Researcher: The target is a bacterial HNH domain-containing protein, and the site is a mostly helical surface with adjoining loops. The binder is an antibody Fv.

Target: MVDNLCPLCGRILGTVNIDRHHLIPKTFKGKEQFAIHKICHRKIHSALTERELLQSYHTWDALRGHEEIAAFIAWVAKKPPDFYTRTYTSNKKKSR

Starting binder: VH: QVQLVQSGAEVKKPGSSVKVSCKASGYDFTDYGINWVRQAPGQGLEYLGIINPYFGITNYNEKFKGRVTITADKSTSTAYMELSSLRSEDTAVYYCARNELDDELITLPMGVWGQGTMVTVSS VL: DVVMTQSPLSLPVTLGQPASISCRSSQSLVYSGRPTKLYWFQQRPGQSPRRLIYQVSNRDSGVPDRFSGSGSGTDFTLKISRVEAEDVGVYYCMQSTHPPKTFGQGTKLEIK

Modeller: All structures and binding effects here are computed estimates, untested by experiment. H: and L: mark the binder's heavy and light chains, numbered sequentially; target residues have no prefix.

Researcher: What about Y to L at position H:54 and L to I at H:108?

Modeller: H:Y54, in CDR-H2, lies against helical I73, A74 and A77; H:L108, in CDR-H3, has no stable contact. The mutant comes out ahead in the prediction and becomes the parent sequence. H:L54 rests on A74 alone and H:I108 gains nothing, so contacts don't explain the improvement.

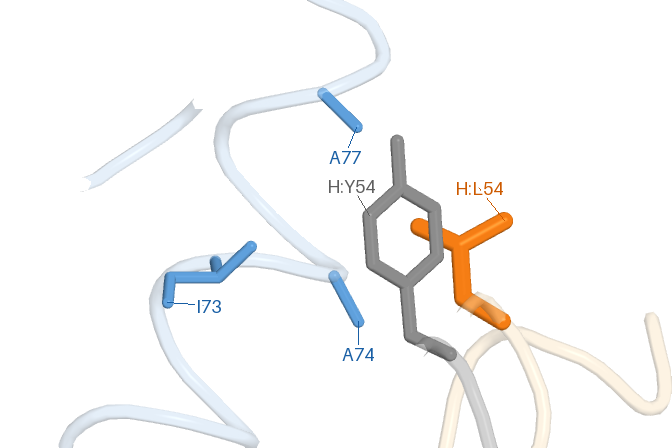
Y to L at H:54 beside I73, A74 and A77, with the old side chain gray, the new orange and target residues blue. In every panel, a dashed line is a polar contact in that particular model; some don't hold up in repeat predictions, and the text doesn't count them.

Researcher: And L to F at both H:105 and L:38?

Modeller: H:L105 nestles against F72, W75 and Y88 while its backbone hydrogen-bonds to K43; L:L38 has no regular partner. This falls far behind, with no reliable pose. Phenylalanine may crowd the aromatic cluster, though either edit could be responsible.

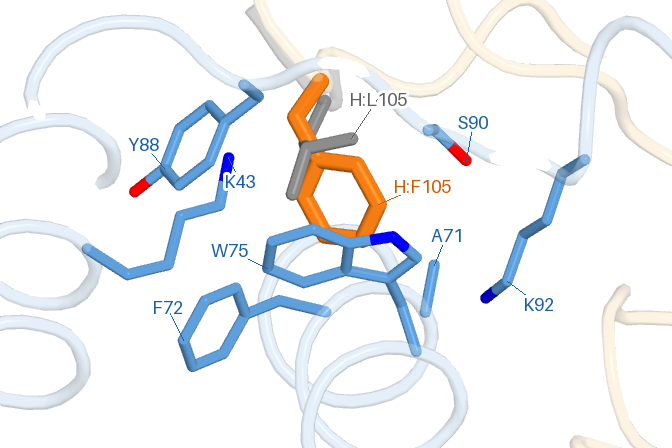
L to F at H:105, with K43, F72, W75 and Y88.

Researcher: I to N at H:57, with Y to K at L:31?

Modeller: H:I57 touches G65 and A70. L:Y31, in CDR-L1, hydrogen-bonds to E52 and the A47 backbone. The prediction puts this behind. Asparagine bonds to the R64 backbone and lysine forms a salt bridge with E52, perhaps too little compensation for lost packing.

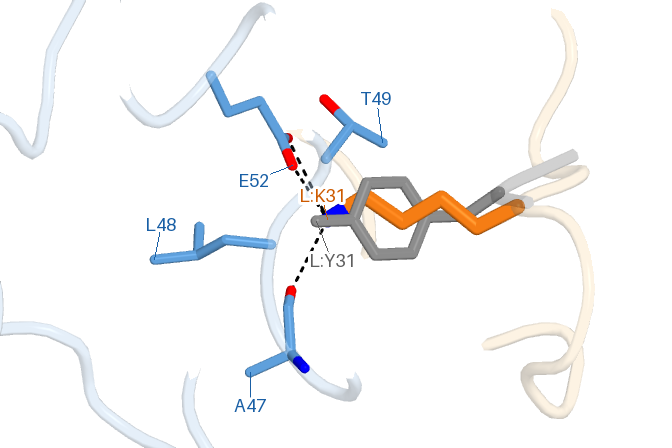
Y to K at L:31, near A47 and E52.

Researcher: L to V at H:101, D to R at H:103 and Y to N at L:31?

Modeller: H:L101 grazes A71, H:D103 grazes Y88 and T89, and L:Y31 holds A47 and E52. The mutant comes out behind. The pose shifts, adding heavy-chain contacts elsewhere, but H:V101 and H:R103 stay peripheral. L:N31 loses steady contact, possibly being too short.

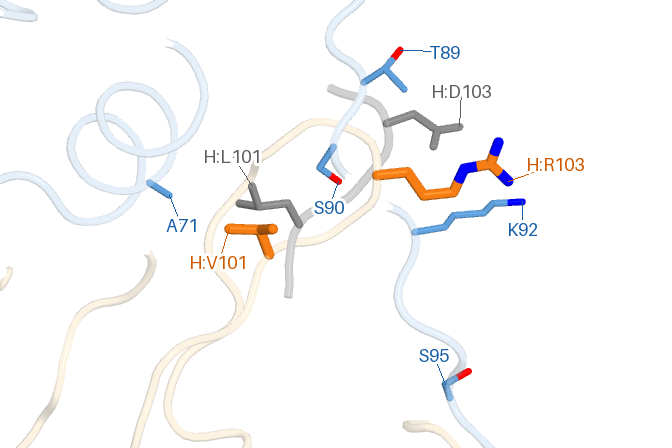
D to R at H:103 and L to V at H:101, with A71, T89 and S90.

Researcher: How about F to D at H:55 and R to K at L:34?

Modeller: H:F55 leans on I73. L:R34 touches S46 and A47, bonds to the S46 backbone and pairs with E68. This lands far behind, without a dependable pose. Aspartate probably suits nonpolar I73 poorly, and lysine may not reproduce arginine's bonding.

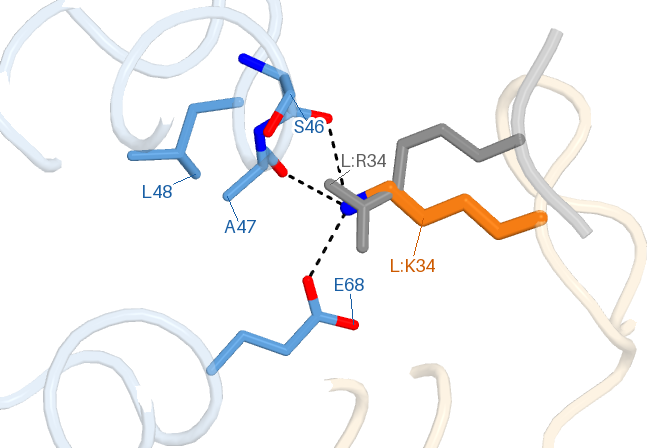
R to K at L:34, beside S46, A47 and E68.

Researcher: L to G at H:105, plus I to V at H:106?

Modeller: H:L105 sits in the aromatic cluster, while H:I106 brushes K43 and E68. The pair comes out far behind, its placement uncertain. Glycine presumably leaves the rings nothing to rest against.

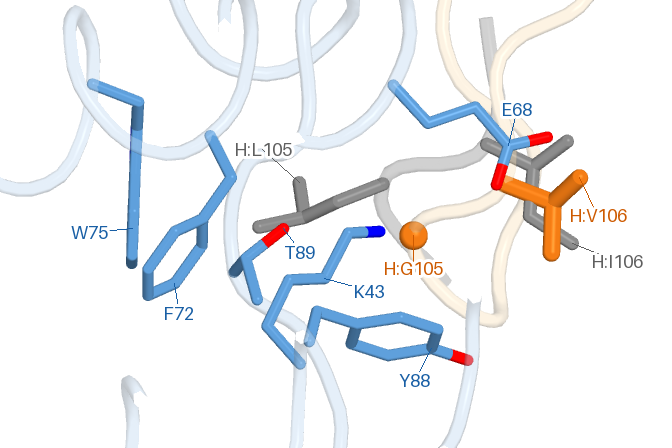
L to G at H:105 and I to V at H:106, with E68, F72, W75 and Y88.

Researcher: I to N at H:57, E to D at H:104 and Y to R at L:31?

Modeller: H:I57 meets G65 and A70, H:E104 skims K43 and Y88, and L:Y31 bonds to A47 and E52. This ends up behind. Arginine keeps both partners and H:D104 remains peripheral, but H:N57 makes only faint contact. The pose shifts and L:R34 stops packing against S46; looser packing may be the cost.

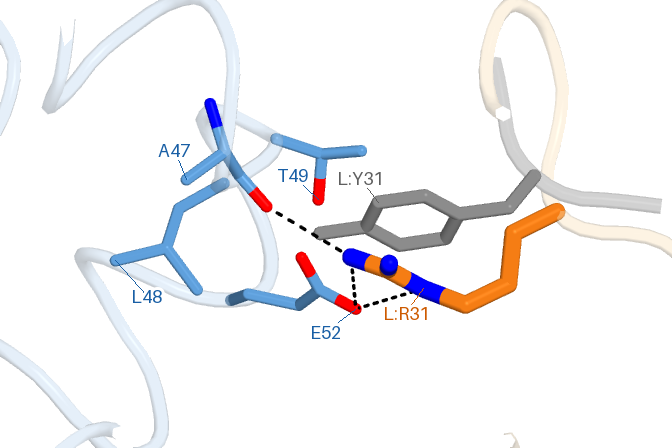
Y to R at L:31, near A47 and E52.

Researcher: What of L back to Y at H:54, with F to N at H:55?

Modeller: These residues touch A74 and I73, respectively. The mutant trails the parent sequence. Tyrosine regains I73 and A77, but H:N55 has no steady contact and H:L105 loses F72, suggesting a loss of useful nonpolar packing.

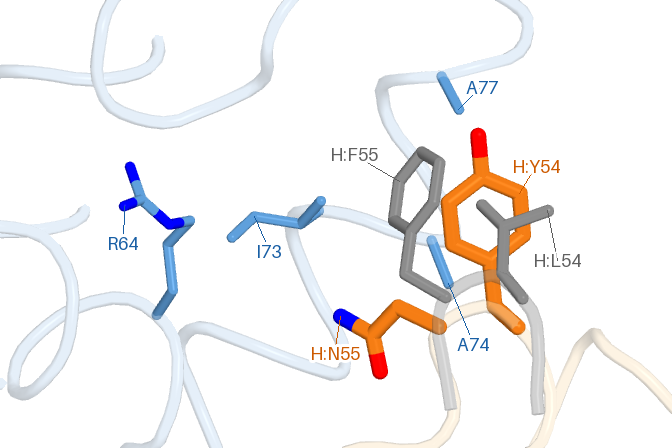
L to Y at H:54 and F to N at H:55, with I73, A74 and A77.

Researcher: L to Y at H:54, L to G at H:105 and T to S at H:107?

Modeller: H:L54 contacts A74, H:L105 contacts the aromatics, and H:T107 lightly touches E67, E68 and A71. The prediction leaves this far behind, with no trustworthy pose. Removing the H:105 side chain is again a plausible cause.

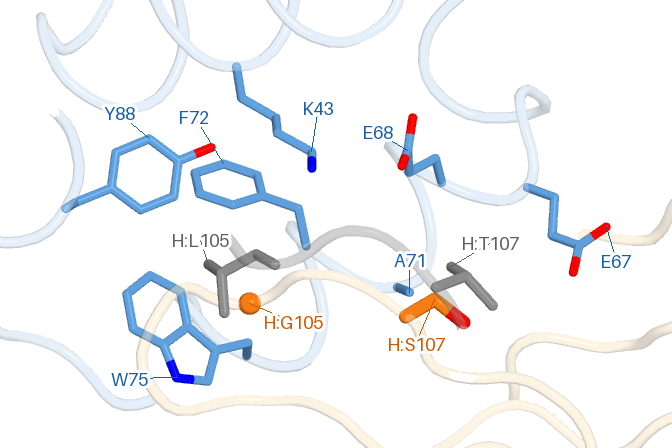
L to G at H:105 and T to S at H:107, with E68, F72, W75 and Y88.

Researcher: And L to G at H:105 alongside Y to K at L:31?

Modeller: The leucine meets F72, W75 and Y88; the tyrosine, A47 and E52. This comes out far behind and cannot be placed reliably. The earlier L:K31 mutant kept a pose, which points toward glycine.

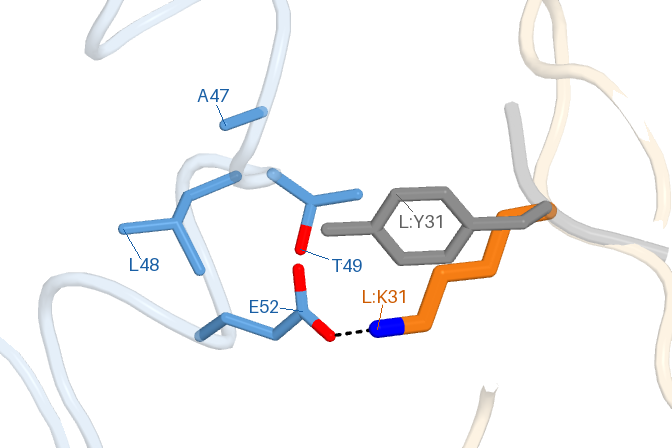
Y to K at L:31, with A47, T49 and E52.

Researcher: E to W at H:104, L to W at H:105 and R to T at L:34?

Modeller: H:E104 skims K43 and Y88, H:L105 occupies the cluster, and L:R34 engages S46, A47 and E68. The mutant drops far behind, with no convincing pose. The tryptophans may be too bulky, and threonine lacks arginine's reach and charge.

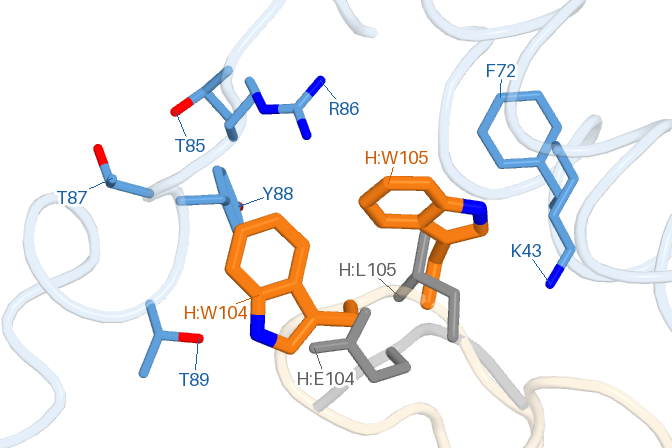
E to W at H:104 and L to W at H:105, near K43, F72 and Y88.

Researcher: T to E at H:30, D to H at H:103 and E to M at H:104?

Modeller: All make glancing contacts: H:T30 with A74, H:D103 with Y88 and T89, H:E104 with K43 and Y88. This comes out behind. The replacements also touch only lightly, leaving the reason unclear.

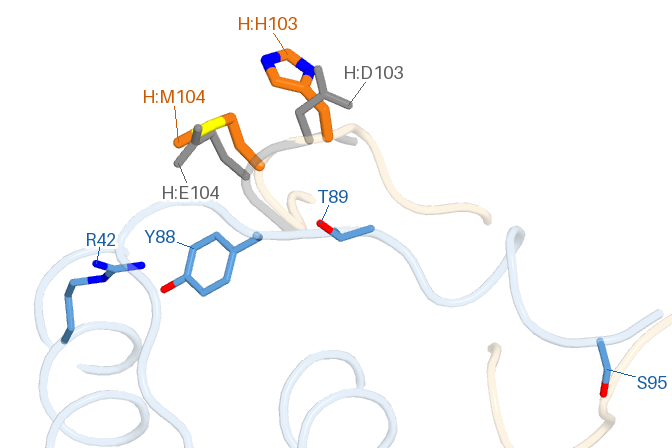
D to H at H:103 and E to M at H:104, near Y88 and T89.

Researcher: F to L at H:55, with D to N at H:103?

Modeller: H:F55 rests on I73, and H:D103 grazes Y88 and T89. The prediction puts this ahead, making it the parent sequence. H:L55 only brushes I73, while H:N103 settles against T89. H:T107 gains two hydrogen bonds to E68, which may outweigh H:N99 losing its bond to E67.

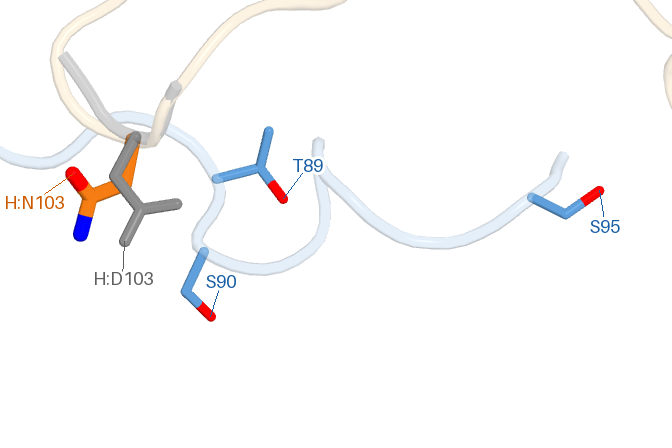
D to N at H:103, beside T89 and S90.

Researcher: N back to D at H:103, E to D at H:104 and L to V at H:105?

Modeller: H:N103 contacts T89, H:E104 skims R42, K43 and Y88, and H:L105 holds K43 and the aromatics. This comes out ahead, and all three edits enter the parent sequence. Those contacts largely persist, and L:R34 gains a bond to the L48 backbone. Shorter side chains may let the loop seat more comfortably.

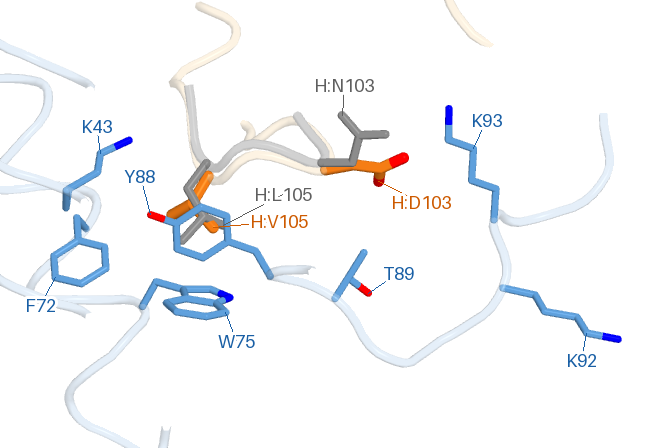
L to V at H:105 and N to D at H:103, with F72, W75, Y88 and T89.

Researcher: L to F at H:55, V to L at H:105 and I to T at H:106?

Modeller: H:L55 brushes I73, H:V105 holds K43 and the aromatics, and H:I106 grazes K43 and E68. The mutant falls far behind. Phenylalanine lies against I73 and the other two keep their contacts, but H:L101 loses W75 and L:R34 loses L48, suggesting a poorer overall fit.

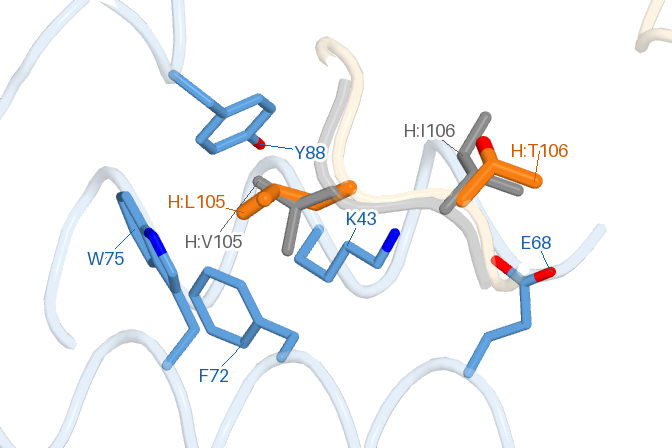
V to L at H:105 and I to T at H:106, with K43, E68 and W75.

Researcher: D to K at H:31 and D to Y at H:104?

Modeller: H:D31, in CDR-H1, forms a salt bridge with K78; H:D104 skims K43 and Y88. This is far behind in the prediction. Tyrosine reaches T87 and N91, but H:K31 merely grazes A74, and contacts elsewhere with A70 and L48 disappear. Reversing the charge near K78 probably hurts.

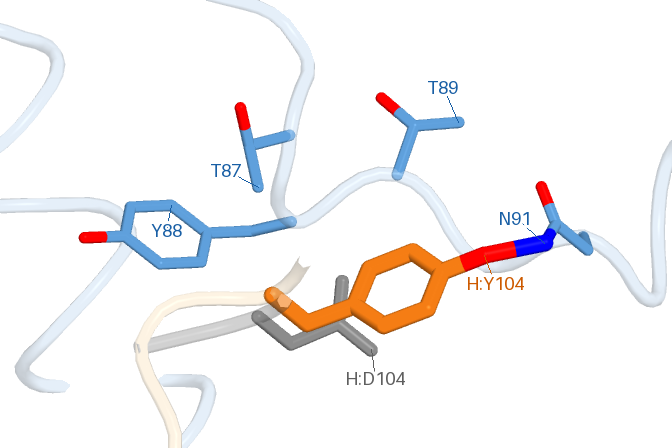
D to Y at H:104, beside T87, Y88 and N91.

Researcher: V to S at H:105, with T to Y at H:107?

Modeller: H:V105 touches all three aromatics, and H:T107 bonds twice to E68. The pair comes out far behind. Serine keeps K43 and W75 but loses F72 and Y88, probably being too small and polar. Tyrosine lies against E67, E68 and A71, trading the E68 bonds for one to E67.

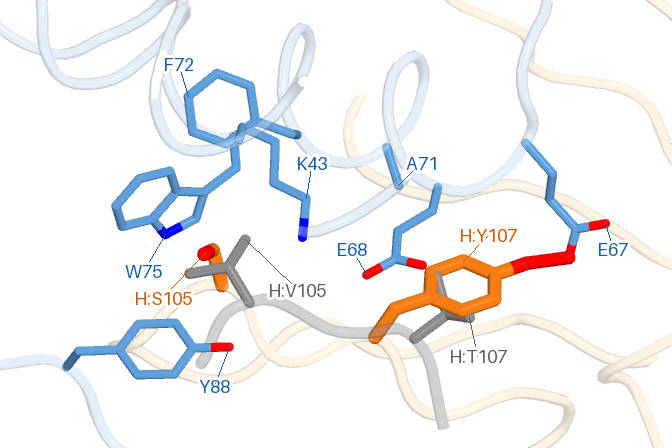
V to S at H:105 and T to Y at H:107, with E67, E68, F72, W75 and Y88.

Researcher: Which design leads overall?

Modeller: The one carrying H:L54, H:L55, H:D104, H:V105 and H:I108. It comes out far ahead of the start in the prediction, with a confidently modelled interface.

Final binder: VH: QVQLVQSGAEVKKPGSSVKVSCKASGYDFTDYGINWVRQAPGQGLEYLGIINPLLGITNYNEKFKGRVTITADKSTSTAYMELSSLRSEDTAVYYCARNELDDDVITIPMGVWGQGTMVTVSS VL: DVVMTQSPLSLPVTLGQPASISCRSSQSLVYSGRPTKLYWFQQRPGQSPRRLIYQVSNRDSGVPDRFSGSGSGTDFTLKISRVEAEDVGVYYCMQSTHPPKTFGQGTKLEIK

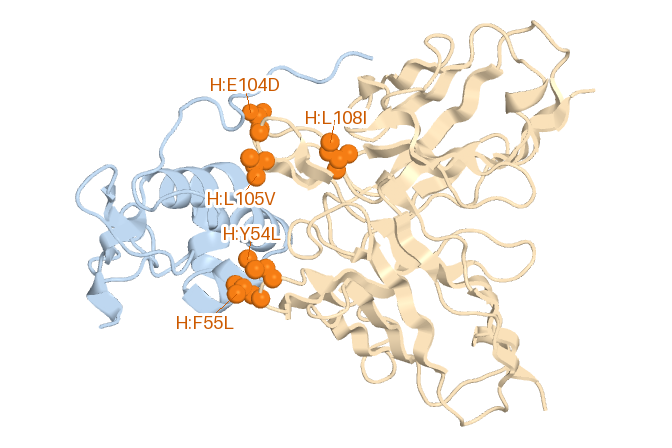
The final complex, with the target pale blue, the binder pale orange and side chains differing from the start as orange spheres.

Researcher: What does this target want from a binder?

Modeller: The predictions favor a compact, branched nonpolar side chain at H:105 against F72, W75 and Y88, with its backbone bonded to K43. They also favor aliphatic residues at H:54, H:55 and H:57 along the helical surface, and threonine at H:107 bonding to E68. Charges are complementary: H:D28 and H:D31 face K78, while L:K37 and L:K101 face E68 and E67. L:Y31 bonds to A47 and E52, and L:R34 to the backbones of H45, S46 and L48.

They disfavor glycine, serine or large rings at H:105, polar replacements at H:55 and H:57, a positive charge at H:31, and replacing L:Y31 or L:R34. Every mutant combines edits, so these preferences for individual positions remain inferences.